The target is the UPF0102 protein Pan54_37990 from Planctomycetaceae.

Target sequence: MDLLRWLKQHFHPRLTTGQRGENEAARYLKHRGFKILHRNYKNTFGEIDLIAQDGSQLVFIEVRTRSAEKQGHPAETIGLVKQRKISRTALGYLKYHNPAGLSARFDVVTILWNENAGIDKIDYFPNAFLVTE

Starting nanobody, numbered sequentially along the chain: EVQLVESGGGLVQPGGSLRLSCVGSGRSFSSYSVGWYRQAPGQEPEFLARIFDDGSIRYADSVKGRFTISRDLAKSTVYLQMDYLKPEDTAVYYCNAFRPFSSDDAWGQGTQVTVSS

The two are predicted to dock like this:
């Protein structure tokens, strides 16, 4: 751990890279006008990082953190097994938390850390995958 | 760090128009997205519109067709044109500058808009 990282951790609440990524994704989505409804939602089928409302749609969001040296389309890195788990978790949520019958979609947010250059980037991919069962 | 000053608020009759201005100062204003929010007494702040650094724009459904956001990068200014104003548009209007991974958002001081007959 370099000195700068140590100083940030020592003088700020301890957060993992994943927790910082989720916080930044939530902040980004709020600035796009989303209303964050749940964070780290869990049920017997799995977990969803963020659940938000975008106008008349419910949005289930997967947040992924990657290094600057690795590139690839984020939707291609979410395998069918994980897509199926997210889909089942979302269907469970909708059963109890969607009385208005809003339509739903799955989005991906990627957070790119660059340890050496200190450059951070956020990319947003709406409708990144379809419901999978 | 960027600093923001809103102006253009005031009293207007229903059906009238106002144009709000958000003037930014500081380095790299063009790299920020700038959005407009409003807050009526006793209510949560409401997102209205945002113009992103690449020029793309997002509107809240509640104001689509009535409000128009625009920017003039040479003047470091973002505008909110508000048409067909209604009494329920009465609020304090704030502009906000955001860049991912900055420590905090920048907010202006607010400008009052009152729509009353």
């Amino acid at each position: 751990m370099d000195l700068l990282r140590w100083l940030k951790q020592h003088f700020h609440p301890r957060l993992t890279t994943g927790q910082r990524g989720e916080n930044e994704a939530a902040r980004y989505l709020k600035h796009r006008g989303f209303k964050i409804l749940h964070r780290n939602y869990k049920n017997t089928f799995g977990e969803i990082d963020l659940i938000a409302q975008d106008g008349s749609q419910l949005v289930f969001i997967e947040v992924r953190t990657r290094s600057a040296e690795k590139q690839g389309h984020p939707a291609e890195t979410i395998g069918l097994v994980k897509q199926r788990k997210i889909s089942r978790t979302a269907l469970g949520y909708l059963k109890y938390h969607n009385p208005a019958g809003l339509s739903a979609r799955f989005d991906v947010v990627t957070i790119l850390w660059n340890e050496n250059a200190g450059i951070d980037k956020i990319d947003y991919f709406p409708n990144a995958f379809l419901v999978t069962e | 760090e960027v600093q923001l000053v809103e102006s253009g608020g005031g009293l207007v009759q229903p059906g009238g128009s106002l144009r709000l201005s958000c003037v930014g100062s500081g380095r790299s204003f063009s790299s920020y997205s700038v959005g407009w929010y409003r807050q009526a007494p006793g209510q949560e702040p409401e997102f209205l519109a945002r113009i992103f650094d690449d020029g793309s724009i997002r509107y809240a459904d509640s104001v689509k067709g009535r409000f128009t956001i625009s920017r003039d990068l040479a003047k470091s200014t973002v505008y909110l044109q508000m048409d067909y104003l209604k009494p329920e548009d009465t609020a304090v209007y704030y502009c906000n500058a955001f860049r991912p991974f900055s420590s905090d958002d920048a907010w202006g001081q607010g400008t009052q808009v009152t729509v009353s007959s």

Every structure here, and every verdict on whether a change helps, harms or preserves binding, is computed rather than measured.

## Design 1: p.Phe101Arg

Problem: The starting binder has no reliable pose, so the contacts of Phe101, in its CDR3 loop, are unknown. Should p.Phe101Arg bind worse than the start?

Solution: Yes, it is predicted to bind worse. Trading an aromatic ring for a positive charge leaves the pose uncertain, and the start is kept.

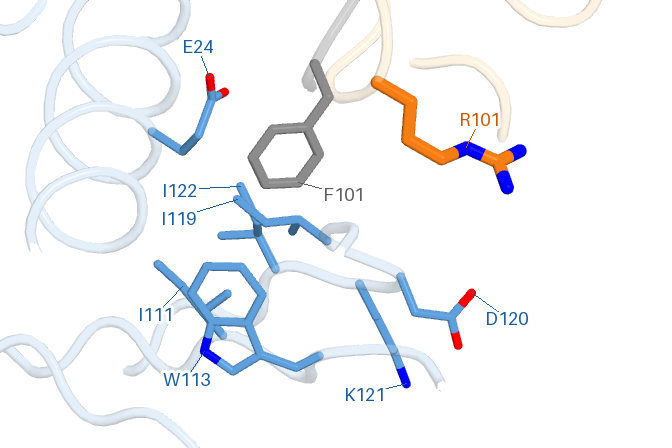
The p.Phe101Arg change, with the old side chain gray, the new one orange, and target residues including Glu24, Asp120 and Lys121 blue. Throughout, dashed lines are the polar contacts of just the one model drawn; some don't hold up in repeat predictions, and the text doesn't count them.

## Design 2: p.Pro100Gly

Problem: The binder's Pro100, also in CDR3, has no known partners. What does p.Pro100Gly do to affinity?

Solution: It lowers predicted affinity and is dropped. Glycine may loosen a loop that proline restrains, but there is no dependable structure to confirm this.

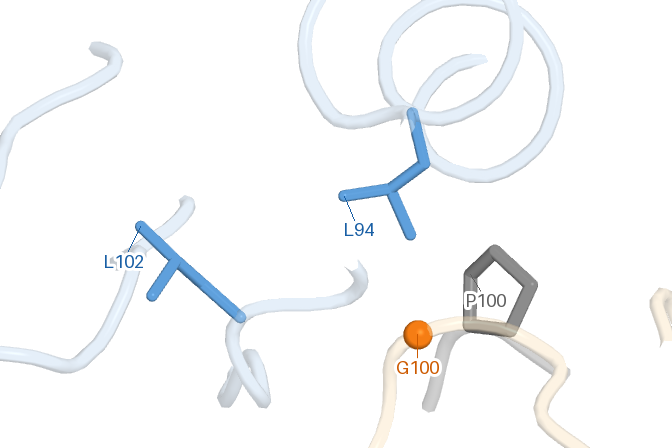
The p.Pro100Gly change near target Leu94 and Leu102, with the old binder overlaid on the new pose.

## Design 3: p.Asp105Asn

Problem: The change p.Asp105Asn removes a negative charge from a CDR3 residue whose contacts are unresolved. Does the binder gain or lose affinity?

Solution: It is predicted to lose affinity, so aspartate stays. The two side chains are similar in shape, which suggests that charge matters, though the pose remains unclear.

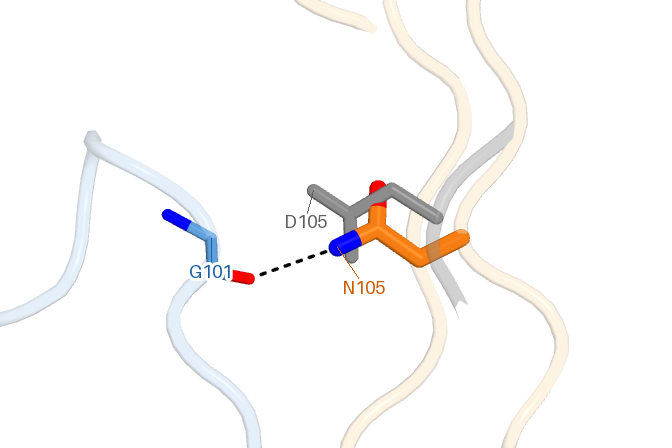
The p.Asp105Asn change near target Gly101, with the old binder overlaid on the new pose.

## Design 4: p.Pro100Leu

Problem: What the binder's Pro100 touches is still unknown. Is p.Pro100Leu, which brings a larger hydrophobic side chain, a neutral change?

Solution: No, it is computed to be detrimental, and no clear pose emerges. Since both smaller and larger replacements fall short, proline may be worth keeping for its backbone constraint.

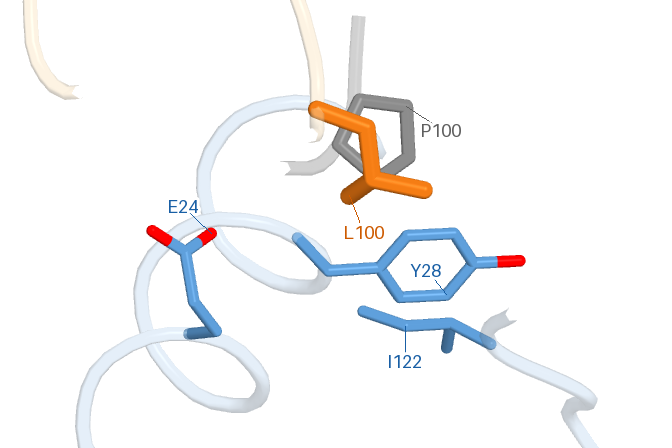
The p.Pro100Leu change with target Glu24, Tyr28 and Ile122.

## Design 5: p.Phe98Gly

Problem: The binder's Phe98 sits early in CDR3, with no established contacts. Should p.Phe98Gly, which removes its side chain, go into affinity maturation?

Solution: No, it seems to undermine predicted binding. Losing the ring could cost packing surface, but neither pose is reliable enough to tell.

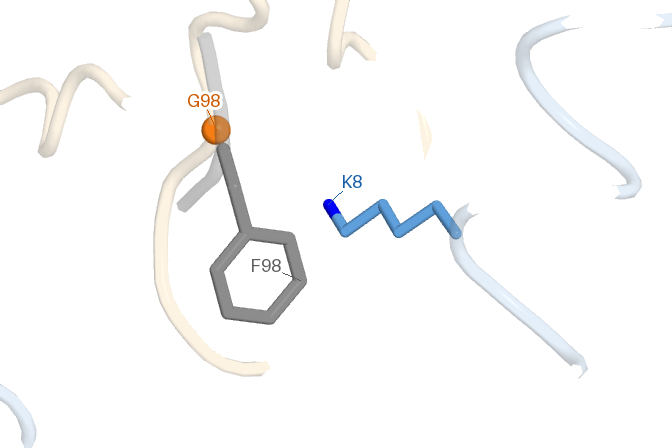
The p.Phe98Gly change near target Lys8, with the old binder overlaid on the new pose.

## Design 6: p.Phe101Leu

Problem: The change p.Phe101Leu keeps this CDR3 position hydrophobic but removes a ring whose partners are unknown. Would one anticipate weaker binding?

Solution: Yes, weaker binding is predicted, and the change is set aside. The binder's placement stays uncertain, so contacts offer no explanation.

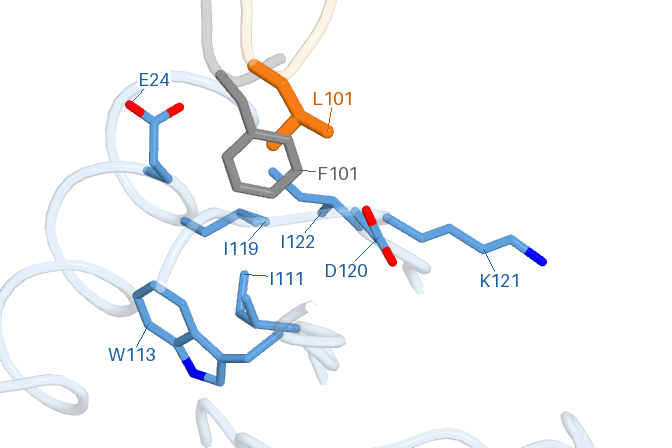
The p.Phe101Leu change with target residues including Trp113, Ile119 and Asp120.

## Design 7: p.Ser102Pro

Problem: No contacts can be assigned to Ser102 in the binder's CDR3. Should p.Ser102Pro bind worse than the best design so far?

Solution: Yes, it is expected to bind worse, so serine stays. Proline restricts the backbone and removes its amide hydrogen; either might matter, but the pose is unresolved.

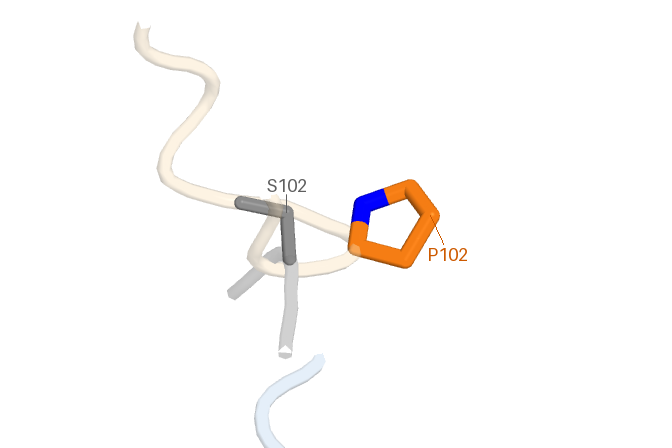
The p.Ser102Pro change, with the old binder overlaid on the new pose and no target residue close enough to draw.

## Design 8: p.Phe98Thr

Problem: The change p.Phe98Thr puts a small, polar side chain in place of a CDR3 ring with undetermined contacts. What does it do to affinity?

Solution: It lowers computed affinity and is discarded. There is again no trustworthy pose, but threonine and glycine together suggest that this position needs bulk.

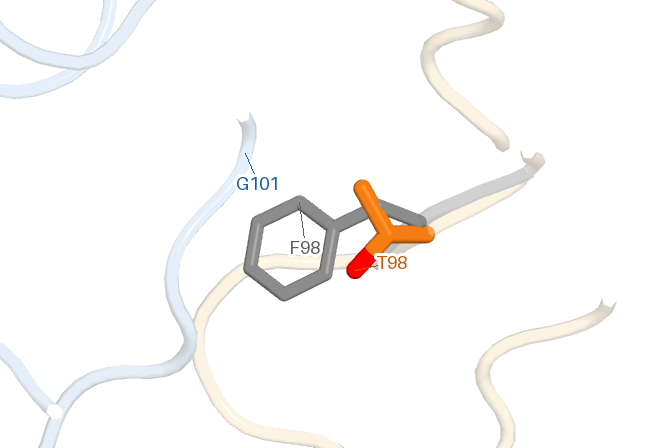
The p.Phe98Thr change near target Gly101, with the old binder overlaid on the new pose.

## Design 9: p.Ser102Gly

Problem: The binder's Ser102 still has no identifiable partner. Does p.Ser102Gly, which frees the backbone, gain or lose affinity?

Solution: It loses predicted affinity without settling the pose, so the start remains the best design so far. Serine may suit the loop better than either extreme of flexibility.

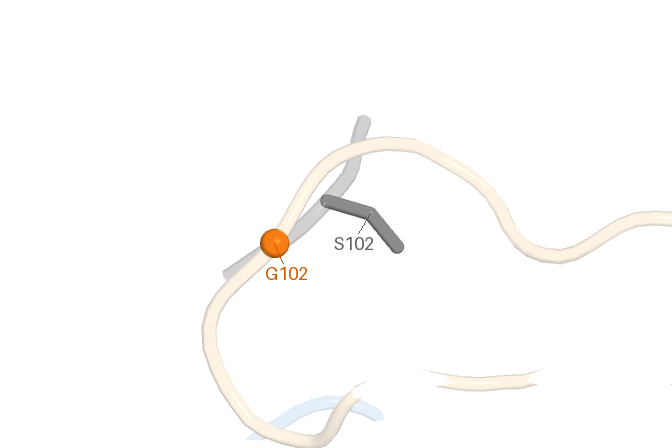
The p.Ser102Gly change, with the old binder overlaid on the new pose and no target residue within drawing range.

## Design 10: p.Phe101Gln

Problem: The change p.Phe101Gln replaces the binder's Phe101, its contacts still unknown, with an uncharged amide. Is this neutral for binding?

Solution: No, it is predicted to be beneficial and is carried forward. The binder now has a credible pose, with Gln101 hydrogen bonding to the backbone of target Asp120. Phenylalanine and leucine side chains cannot make that bond, while arginine may have an unsuitable length or charge.

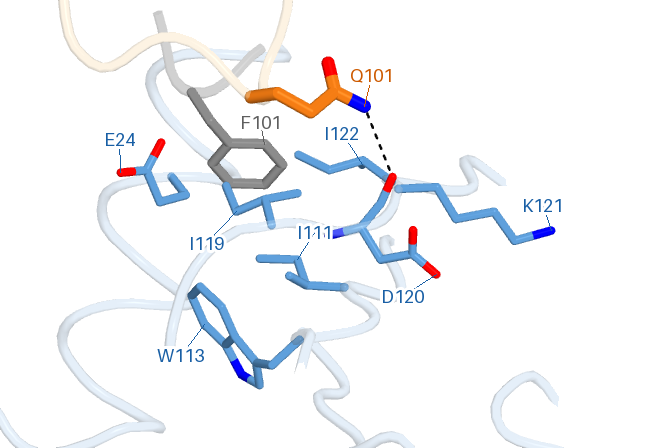
The p.Phe101Gln change with target residues including Ile119, Asp120 and Lys121.

## Design 11: p.Phe98Thr with Gln101 in place

Problem: In the best design so far, the binder's Phe98 rests against Arg27, Tyr28 and His31 on a target helix. Should p.Phe98Thr go into affinity maturation now?

Solution: No, it severely undermines predicted binding, and the pose becomes uncertain again. Threonine is probably too small to cover the helical surface that the ring spans.

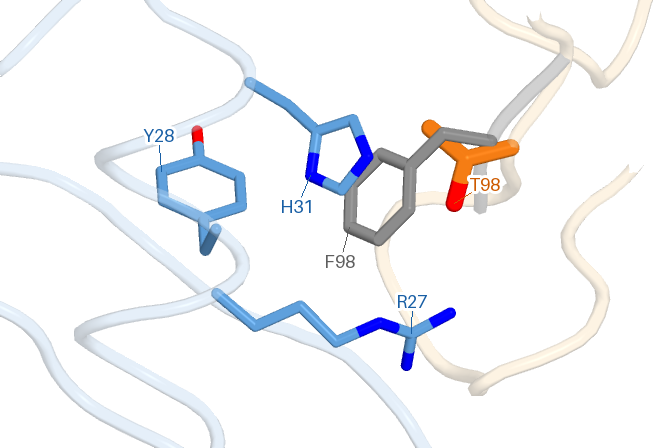
The p.Phe98Thr variant overlaid on the earlier design's pose, with target Arg27, Tyr28 and His31.

## Design 12: p.Ser103Arg

Problem: Ser103 in the binder's CDR3 only grazes target Arg27. Would one anticipate p.Ser103Arg to bind less well?

Solution: Yes, weaker binding is predicted, so it is dropped. Arg103 makes backbone hydrogen bonds with target His12 and Arg27, but the binder's Pro100 loses its packing against target Ile119. That loss, perhaps along with placing a positive charge near Arg27, may outweigh the new bonds.

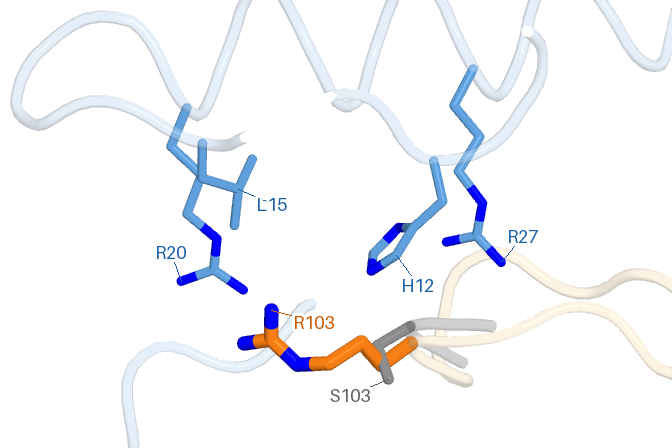
The p.Ser103Arg change with target His12, Leu15, Arg20 and Arg27, the old binder overlaid on the new pose.

## Design 13: p.Gln101Tyr

Problem: The binder's Gln101 hydrogen bonds to the backbone of target Asp120. Should p.Gln101Tyr bind worse than the best design so far?

Solution: Yes, predicted binding is far worse and the pose is no longer reliable, so glutamine stays. Tyrosine can hydrogen bond too, but its bulky, rigid ring probably cannot put the hydroxyl where the amide sits.

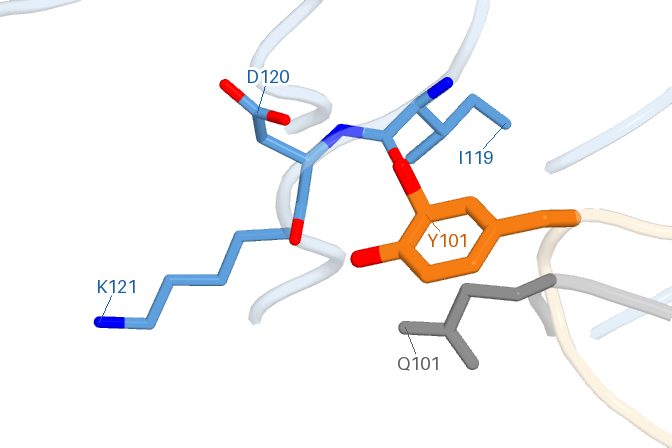
The p.Gln101Tyr change with target Ile119, Asp120 and Lys121.

## Design 14: p.Ser103Asp

Problem: The change p.Ser103Asp adds a negative charge where the binder's serine brushes target Arg27. What does it do to affinity?

Solution: Nothing meaningful; predicted affinity holds about steady, and serine is retained. Asp103 makes a backbone hydrogen bond with Arg27 but no salt bridge. Elsewhere, the binder's Arg58 comes close to target Arg32, and repulsion between them may offset any gain.

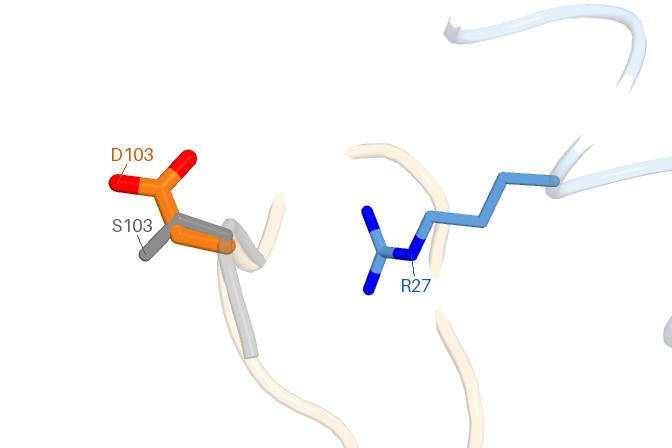
The p.Ser103Asp change with target Arg27.

## Design 15: p.Arg58Pro

Problem: Arg58, in the binder's CDR2, hydrogen bonds to the backbone of target Arg32 and forms a salt bridge with target Asp54. Does p.Arg58Pro gain or lose affinity?

Solution: It gains a great deal of predicted affinity and is kept. Pro58 gives up both polar contacts and lies against target Arg32. The binder's Phe47 now packs against that arginine too, its Ser56 hydrogen bonds to it, and its Phe52 meets target Tyr28. Removing a long, positive side chain probably lets this face of the binder settle around Arg32.

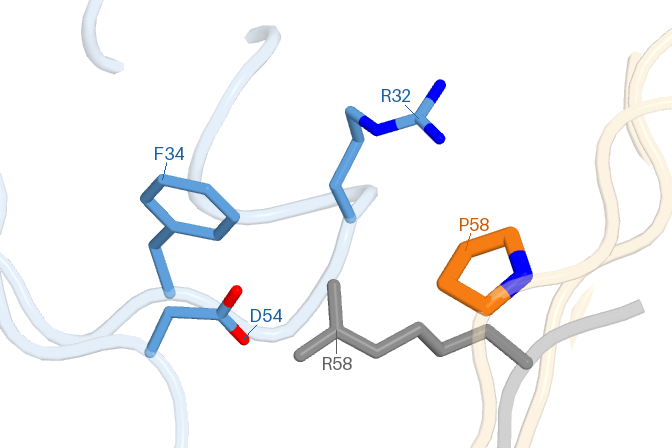
The p.Arg58Pro change with target Arg32, Phe34 and Asp54.

## The resulting design

The best design overall is p.Arg58Pro + p.Phe101Gln, which has a confidently modelled interface and is predicted to bind far better than the start.

Final sequence: EVQLVESGGGLVQPGGSLRLSCVGSGRSFSSYSVGWYRQAPGQEPEFLARIFDDGSIPYADSVKGRFTISRDLAKSTVYLQMDYLKPEDTAVYYCNAFRPQSSDDAWGQGTQVTVSS

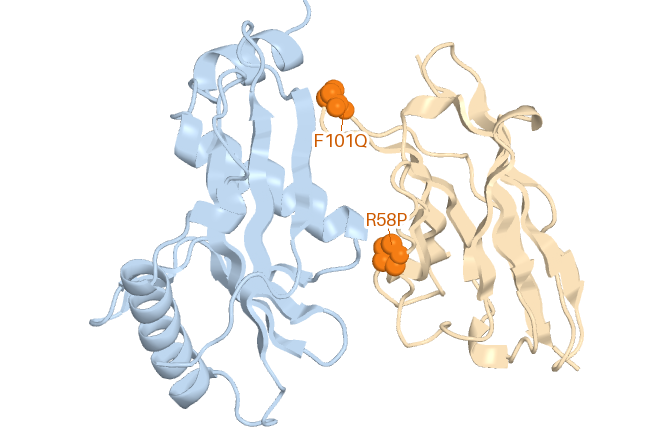
The whole final complex, with the target pale blue, the binder pale orange, and the changed side chains Pro58 and Gln101 as orange spheres.

## What this target wants

The predictions favor a binder that covers the target's helical residues Arg27, Tyr28, His31 and Arg32 while reaching Ile119, Asp120 and Ile122.

In CDR3, they favor an aromatic Phe98 against the helix, a rigid Pro100 against the two target isoleucines, and a neutral amide, Gln101, for the backbone of target Asp120. The binder's Ser102 makes a backbone hydrogen bond with target Arg27. Its acidic Asp105 forms a salt bridge with that arginine and a hydrogen bond to target His31.

Outside CDR3, they favor a compact, uncharged proline at binder position 58, which joins the binder's Phe47, Phe52 and Ser56 around target Arg32, while its Arg50 engages target His31. Those supporting residues are untested by substitution.

The predictions argue against shrinking the binder's Phe98, neutralizing Asp105, or putting glycine or leucine at 100 and glycine or proline at 102. They also disfavor aromatics, leucine or arginine at 101, and arginine at 58 or 103. At those last two positions, packing across the interface appears to count for more than one residue's polar contacts.